User: The target is a non-specific serine/threonine protein kinase from Tetrapoda: MPRVKAAQAGRQSSAKRHLAEQFAVGEIITDMAKKEWKVGLPIGQGGFGCIYLADMNSSESVGSDAPCVVKVEPSDNGPLFTELKFYQRAAKPEQIQKWIRTRKLKYLGVPKYWGSGLHDKNGKSYRFMIMDRFGSDLQKIYEANAKRFSRKTVLQLSLRILDILEYIHEHEYVHGDIKASNLLLNYKNPDQVYLVDYGLAYRYCPEGVHKEYKEDPKRCHDGTIEFTSIDAHNGVDTEKILQV
The starting binder is a nanobody: DVQLVESGGGSVQAGGSLRLSCAASGKTVKFSLAGWFRQAPGKEREGVAAGFPSNGNTYYADSVKGRFTVSLDNAENTVYLQMNSLKPEDTALYYCAAIAASSSSYYPLYEYDYWGQGTQVTVSS

The predicted pose of the binder on its target:
Amino acid sequence: MPRVKAAQAGRQSSAKRHLAEQFAVGEIITDMAKKEWKVGLPIGQGGFGCIYLADMNSSESVGSDAPCVVKVEPSDNGPLFTELKFYQRAAKPEQIQKWIRTRKLKYLGVPKYWGSGLHDKNGKSYRFMIMDRFGSDLQKIYEANAKRFSRKTVLQLSLRILDILEYIHEHEYVHGDIKASNLLLNYKNPDQVYLVDYGLAYRYCPEGVHKEYKEDPKRCHDGTIEFTSIDAHNGVDTEKILQV
Amino acid sequence: DVQLVESGGGSVQAGGSLRLSCAASGKTVKFSLAGWFRQAPGKEREGVAAGFPSNGNTYYADSVKGRFTVSLDNAENTVYLQMNSLKPEDTALYYCAAIAASSSSYYPLYEYDYWGQGTQVTVSS
Repeated sequence: MPRVKAAQAGRQSSAKRHLAEQFAVGEIITDMAKKEWKVGLPIGQGGFGCIYLADMNSSESVGSDAPCVVKVEPSDNGPLFTELKFYQRAAKPEQIQKWIRTRKLKYLGVPKYWGSGLHDKNGKSYRFMIMDRFGSDLQKIYEANAKRFSRKTVLQLSLRILDILEYIHEHEYVHGDIKASNLLLNYKNPDQVYLVDYGLAYRYCPEGVHKEYKEDPKRCHDGTIEFTSIDAHNGVDTEKILQV
Repeated sequence: DVQLVESGGGSVQAGGSLRLSCAASGKTVKFSLAGWFRQAPGKEREGVAAGFPSNGNTYYADSVKGRFTVSLDNAENTVYLQMNSLKPEDTALYYCAAIAASSSSYYPLYEYDYWGQGTQVTVSS
């Protein structure tokens, strides 16, 4: 059976005792670069793992305004590993900052990678990743705003999404699941939108599939539609991203 | 639209107990996560305890583990904090916080959507 997308795999089940605690709140964990991080309260849970508030280790507890999160899943789960590989290749802070300067952008809506590692607890091996903290997603905001965004807002969002797509395609990646629930506001700056959930991301040249993908104009056109400017289609193409 | 209302705060001597309650007005929103933060004078707001209604998993800060118990009543949209063996260091303004359930997202990288006004807990030595 094909694997459910990460966003759909996060639906909580009714089974009360099946998801083991991966971290204790307040636990200090060490990433592969030997940096120490402190874990706070959780903010999300999926079928395989959890997302906790996180910060650099200090004498203070991790508070509600923590700047980072840690995402943790069993080390044998493919989606977190896939997502981690994307971030390690394309999302280091210095790479993003260099791109921003070179392209004279105000910001780039790609989450920064801060660290990762392995964690053993109760005989199980887990993989964790430290990344930026975010606020609400656009689907939730859209629904709270009477299911409306102004035309100006939609155009501005589309421009920022195109900036993101240019960046990830320059690194030979396709996101594969661009939708409003994967577009999050920056936690401290709600004018900034980020594309998250790279658990389904893939590079352009997968063996055996890339010929069909590259020879199928509709598949390239679907990626091209998201990347193709409003100039190639009527001015409402980017509104479809918010509707799906 | 949804308001969280805390109750059960007050003054107690060290070693005592208090039970905090937090109820959502209107009962029109289901929560995916609910819990408690606290802020002592001169300190930053810190996480105390939280739980997932869907599977009953609970999480506690080390400073309260074994003394505090969070519990959730998803049918009533109510979260509780039983605080036992209270210490002067537990003196703080206690805030209820929650994240709304959403059918459109699996990994909610969300902030806590709803916050109460806070209820004062004072533990005298």
How does it sit?

Model: In sequential numbering, not an antibody scheme, binder Leu33, Phe52, Tyr59 and Ile99 cover the target stretch from Pro42 to Gln45. CDR3 reaches target Ile51, Lys71 and Lys140, while the framework meets target Leu41, Ser61 and Ser64. All structures and outcomes here are predictions, so experiments might show otherwise.

User: What happens with Y59E, Y107V and E111L?

Model: Binder Tyr59 rests on target Glu21, Val25, Pro42 and Tyr52, Tyr107 meets target Ile51, Lys71 and Glu73, and Glu111 touches target Tyr187. The variant scores far below the start and cannot be placed reliably. Repulsion from target Glu21 may contribute.

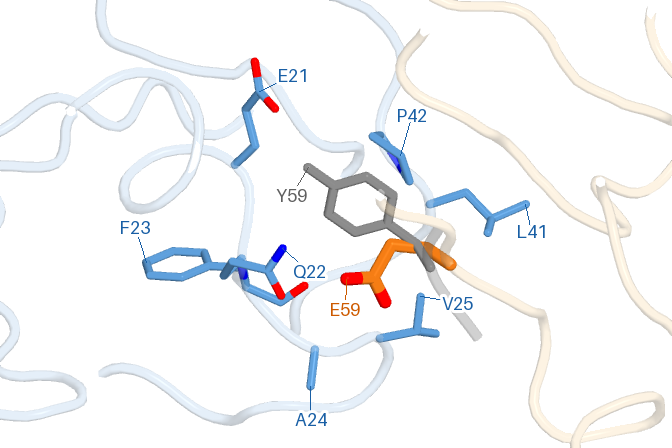
Y59E near target Glu21, Val25 and Pro42, with the old side chain gray, the new orange and target residues blue. Here and below, any dashes link polar atoms that lie close in one sampled model; a bond that most other predictions lack is treated as absent in the text.

User: And F52L with S105A?

Model: Binder Phe52 covers target Pro42, Gly44, Gln45 and Cys50, while Ser105 grazes target Asp137 and Ser181. The modelled interaction gets weaker. Leucine keeps only Gln45 and alanine brushes target Gly46, suggesting that the ring's broad face is missed.

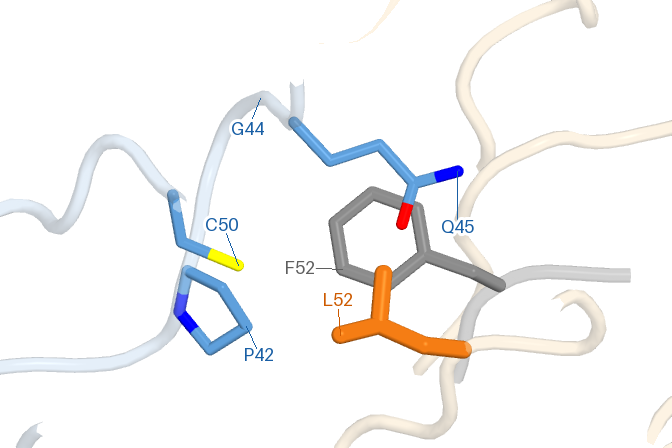
F52L beside target Pro42, Gly44, Gln45 and Cys50.

User: What about S32Y and S103P?

Model: Neither binder serine has a steady target contact. The pair comes out ahead in the prediction and becomes the template, the design that further edits build on. Tyr32 lies against target Gly44 and hydrogen-bonds to the Gln45 backbone. That plausibly helps, though Pro103, still without a partner, might stiffen CDR3.

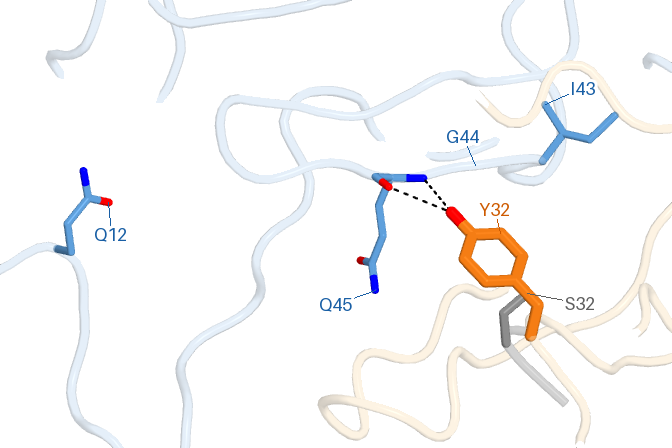
S32Y with target Ile43, Gly44 and Gln45.

User: How do F52Y, N57M and Y107D fare?

Model: Binder Phe52 covers target Pro42, Gly44 and Gln45, Asn57 grazes that glutamine, and Tyr107 now leans on target Lys71 and Asp197. The calculation disfavors this trial. Tyr52 hydrogen-bonds to the Gly44 backbone and Met57 reaches target Ala20, but Asp107 sits near Asp197, where repulsion may outweigh those gains.

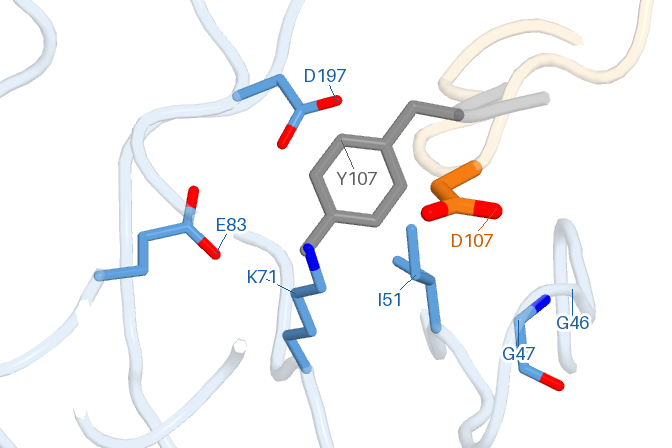
Y107D among target Ile51, Lys71 and Asp197.

User: What of Y59V with Y107S?

Model: Binder Tyr59 contacts target Pro42 and Tyr52, and Tyr107 contacts target Lys71 and Asp197. This scores below the template. Val59 retains only Pro42, and Ser107 merely skims the target. New contacts elsewhere apparently cannot make up for the smaller side chains.

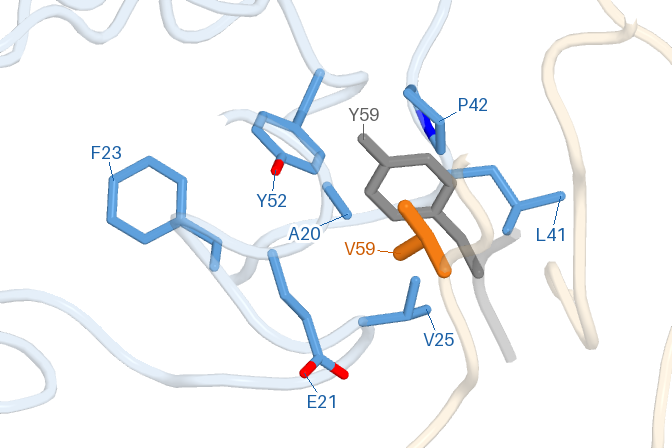
Y59V near target Val25, Pro42 and Tyr52.

User: And F52N with D113S?

Model: Binder Phe52 lies over target Pro42, Gly44 and Gln45, and Asp113 forms a salt bridge with target Lys140. The modelled interaction gets much weaker. Asn52 hydrogen-bonds to Gln45, Ser113 finds no steady partner, and the nanobody shifts. Removing a ring and a charge pair together probably loosens two anchors.

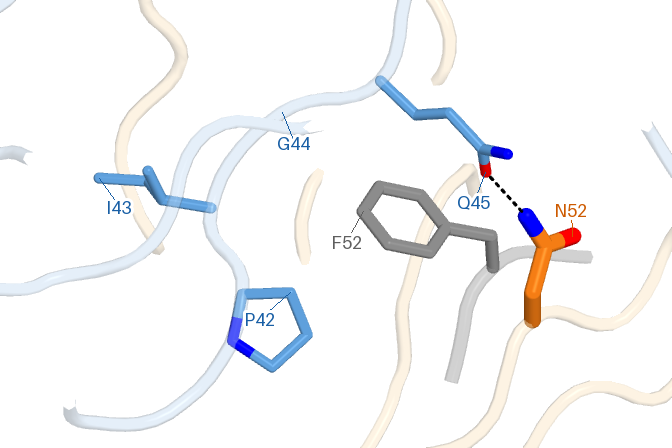
F52N beside target Pro42, Gly44 and Gln45.

User: What do F52V and S102T do?

Model: Binder Phe52 covers that same patch, while Ser102 has no lasting contact. The variant comes out behind in the prediction. Thr102 gains target Lys140, but Val52 hardly reaches Gln45. A short, branched side chain seems a poor substitute for a flat ring over glycine.

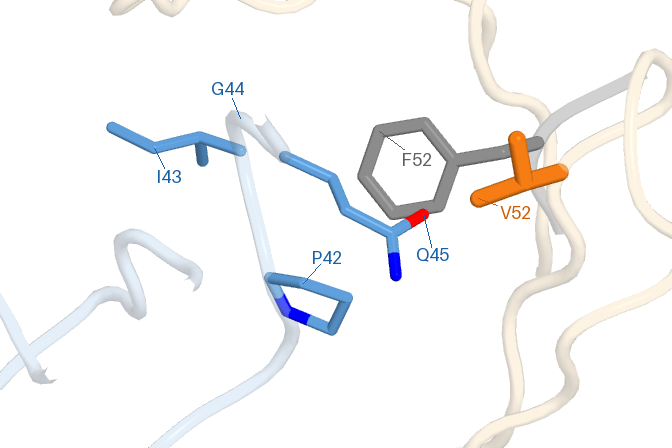
F52V with target Pro42, Gly44 and Gln45.

User: How about Y107D, P108N and D113Y?

Model: Binder Tyr107 touches target Lys71 and Asp197, Pro108 skims target Gly44, Gln45 and Ile51, and Asp113 pairs with target Lys140. The calculation strongly disfavors the set. No dependable placement emerges, so blaming the lost salt bridge or an acid near Asp197 is conjecture.

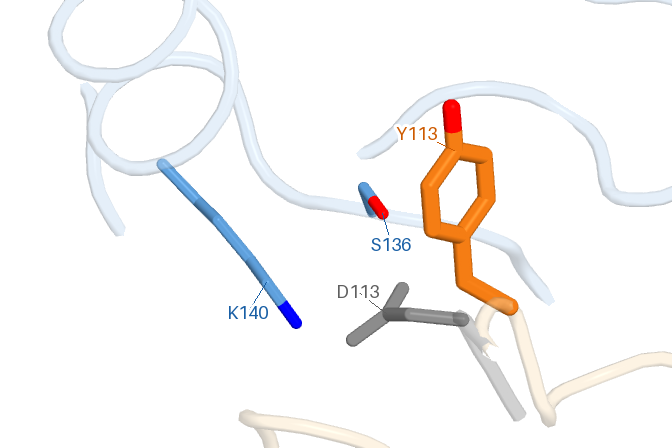
D113Y near target Ser136 and Lys140, with the variant laid onto the earlier pose.

User: And I99F with D113W?

Model: Binder Ile99 sits against target Ile43, and Asp113 bridges to target Lys140. This trial scores far below the template. Both new rings only brush the target, the pose moves, and binder Tyr112 loses its hydrogen bond to the target Pro42 backbone. Added bulk and lost charge may both matter.

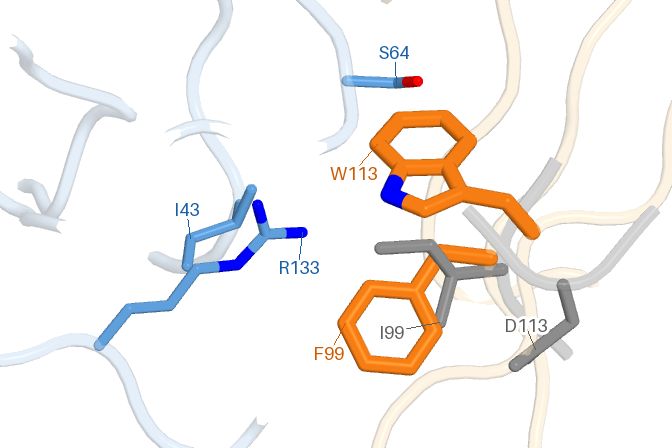
D113W and I99F near target Ile43 and Arg133, with the old binder laid onto the new pose.

User: What comes of Y110S and E111D?

Model: Binder Tyr110 grazes target Ile43 and Arg133 through Gly135, while Glu111 rests on target Gly135 and Tyr187. The modelled interaction gets stronger, and both edits join the template. Asp111 keeps those partners and adds a salt bridge to target Arg133, while Ser110 lightly touches the stretch around target Asp137. Shorter side chains may let CDR3 settle closer.

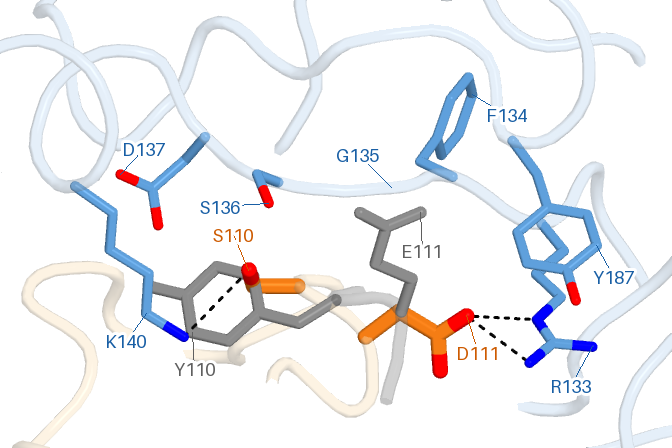
Y110S and E111D among target Arg133, Gly135, Asp137 and Tyr187.

User: What about K30S and Y107R?

Model: Binder Lys30 has no steady partner. Tyr107 now contacts target Gly49, Ile51 and Lys71, and hydrogen-bonds to Glu73 and the Val72 backbone. The prediction is about level, so the template stays. Ser30 remains unengaged and Arg107 just grazes target Lys140, suggesting that the tyrosine's contacts are dispensable.

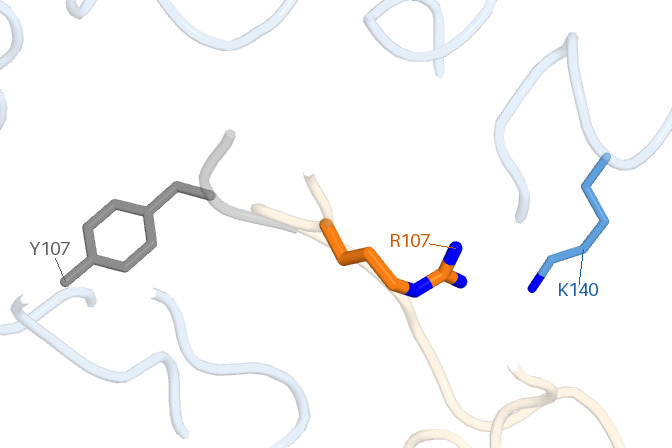
Y107R near target Lys140, with the old binder laid onto the new pose.

User: And A101K, Y107R and P108S?

Model: Binder Ala101 lacks steady contacts, Tyr107 sits by target Lys71 and Glu73, and Pro108 skims target Gly44, Gln45 and Ile51. The variant roughly ties with the template and is not kept. Lys101 forms a salt bridge to target Glu143, Arg107 pairs with target Glu73 and Asp197, and Ser108 hydrogen-bonds to target Asn182. The cost of stripping water from these groups may cancel the gain.

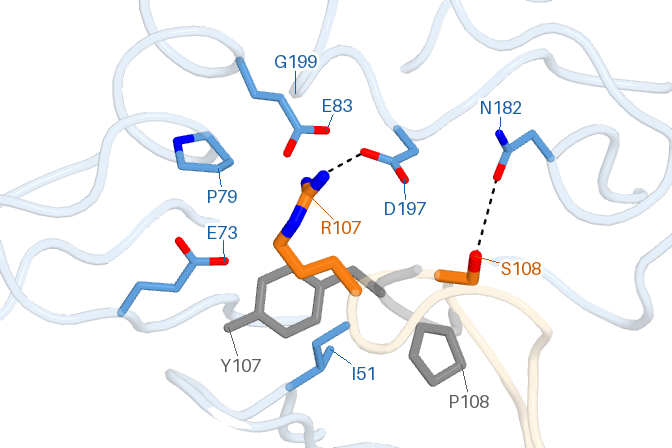
Y107R and P108S with target Glu73, Asn182 and Asp197.

User: How do N57K, A101K and Y107R fare?

Model: Binder Asn57 hydrogen-bonds to target His18 and Gln45, Ala101 is unengaged, and Tyr107 sits as before. The calculation shows little change, leaving the template in place. Lys57 brushes target Ala20, Lys101 finds no partner, and Arg107 touches target Asp197 but nears the positive Lys71. These contacts do not explain the tie.

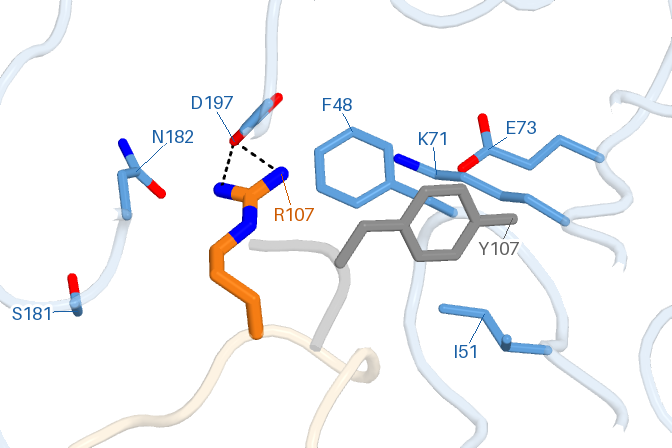
Y107R among target Lys71, Glu73 and Asp197.

User: What happens with Y106K, Y107R and P108S?

Model: Binder Tyr106 grazes target Gly46, Glu73, Pro79 and Asp197, Tyr107 sits by target Lys71 and Glu73, and Pro108 skims target Gly44, Gln45 and Ile51. The calculation favors this trial, which becomes the template. Neither Lys106 nor Arg107 holds a steady contact, and Ser108 only brushes Gly44 and Ile51, so the contacts leave the gain unexplained.

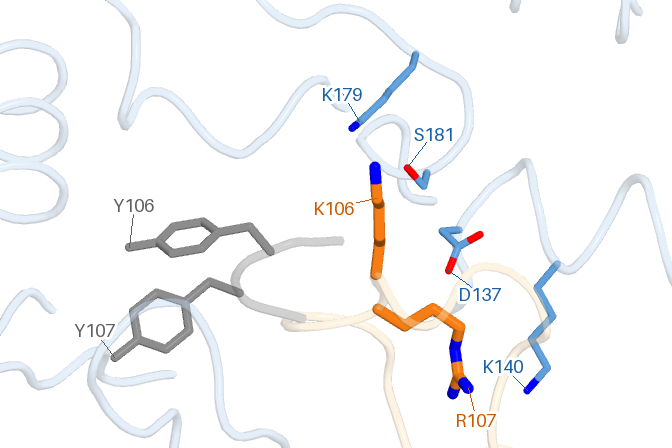
Y107R and Y106K with target Asp137, Lys140 and Ser181, the old binder laid onto the new pose.

User: Which design is best overall?

Model: The one carrying S32Y, S103P, Y106K, Y107R, P108S, Y110S and E111D scores far above the start, with a confidently predicted interface: DVQLVESGGGSVQAGGSLRLSCAASGKTVKFYLAGWFRQAPGKEREGVAAGFPSNGNTYYADSVKGRFTVSLDNAENTVYLQMNSLKPEDTALYYCAAIAASPSSKRSLSDYDYWGQGTQVTVSS

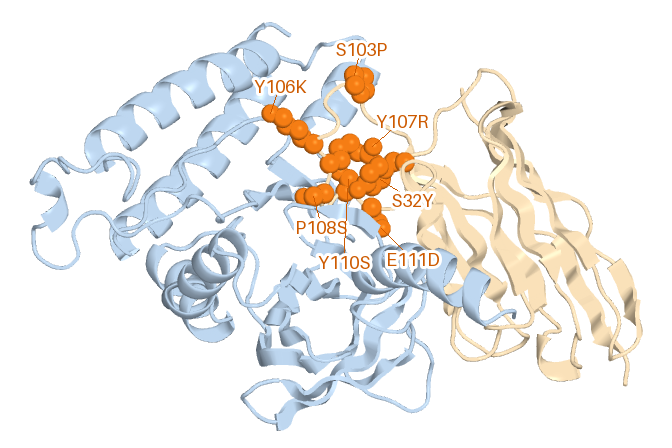
The final complex, with the target pale blue, the binder pale orange and changed side chains as orange spheres.

User: What does this target want from a binder?

Model: The predictions favor aromatic rings at binder positions 32, 52 and 59, with aliphatic Leu33 and Ile99, over target Pro42 to Gln45, where binder Tyr112 also bonds to the backbone. Binder Phe37 and Leu109 add hydrophobic contacts with target Leu41 and Ile51, respectively. Short polar side chains suit the charged patch: binder Ser110, Asp111 and Asp113 pair with target Asp137, Arg133 and Lys140.

The calculation disfavors variants that replace binder Phe52, Tyr59 or Asp113, enlarge Ile99, or put an acid at 107, although none of these edits appears alone. Arginine is tolerated at 107, but extra salt bridges in that part of CDR3 do not guarantee a predicted gain.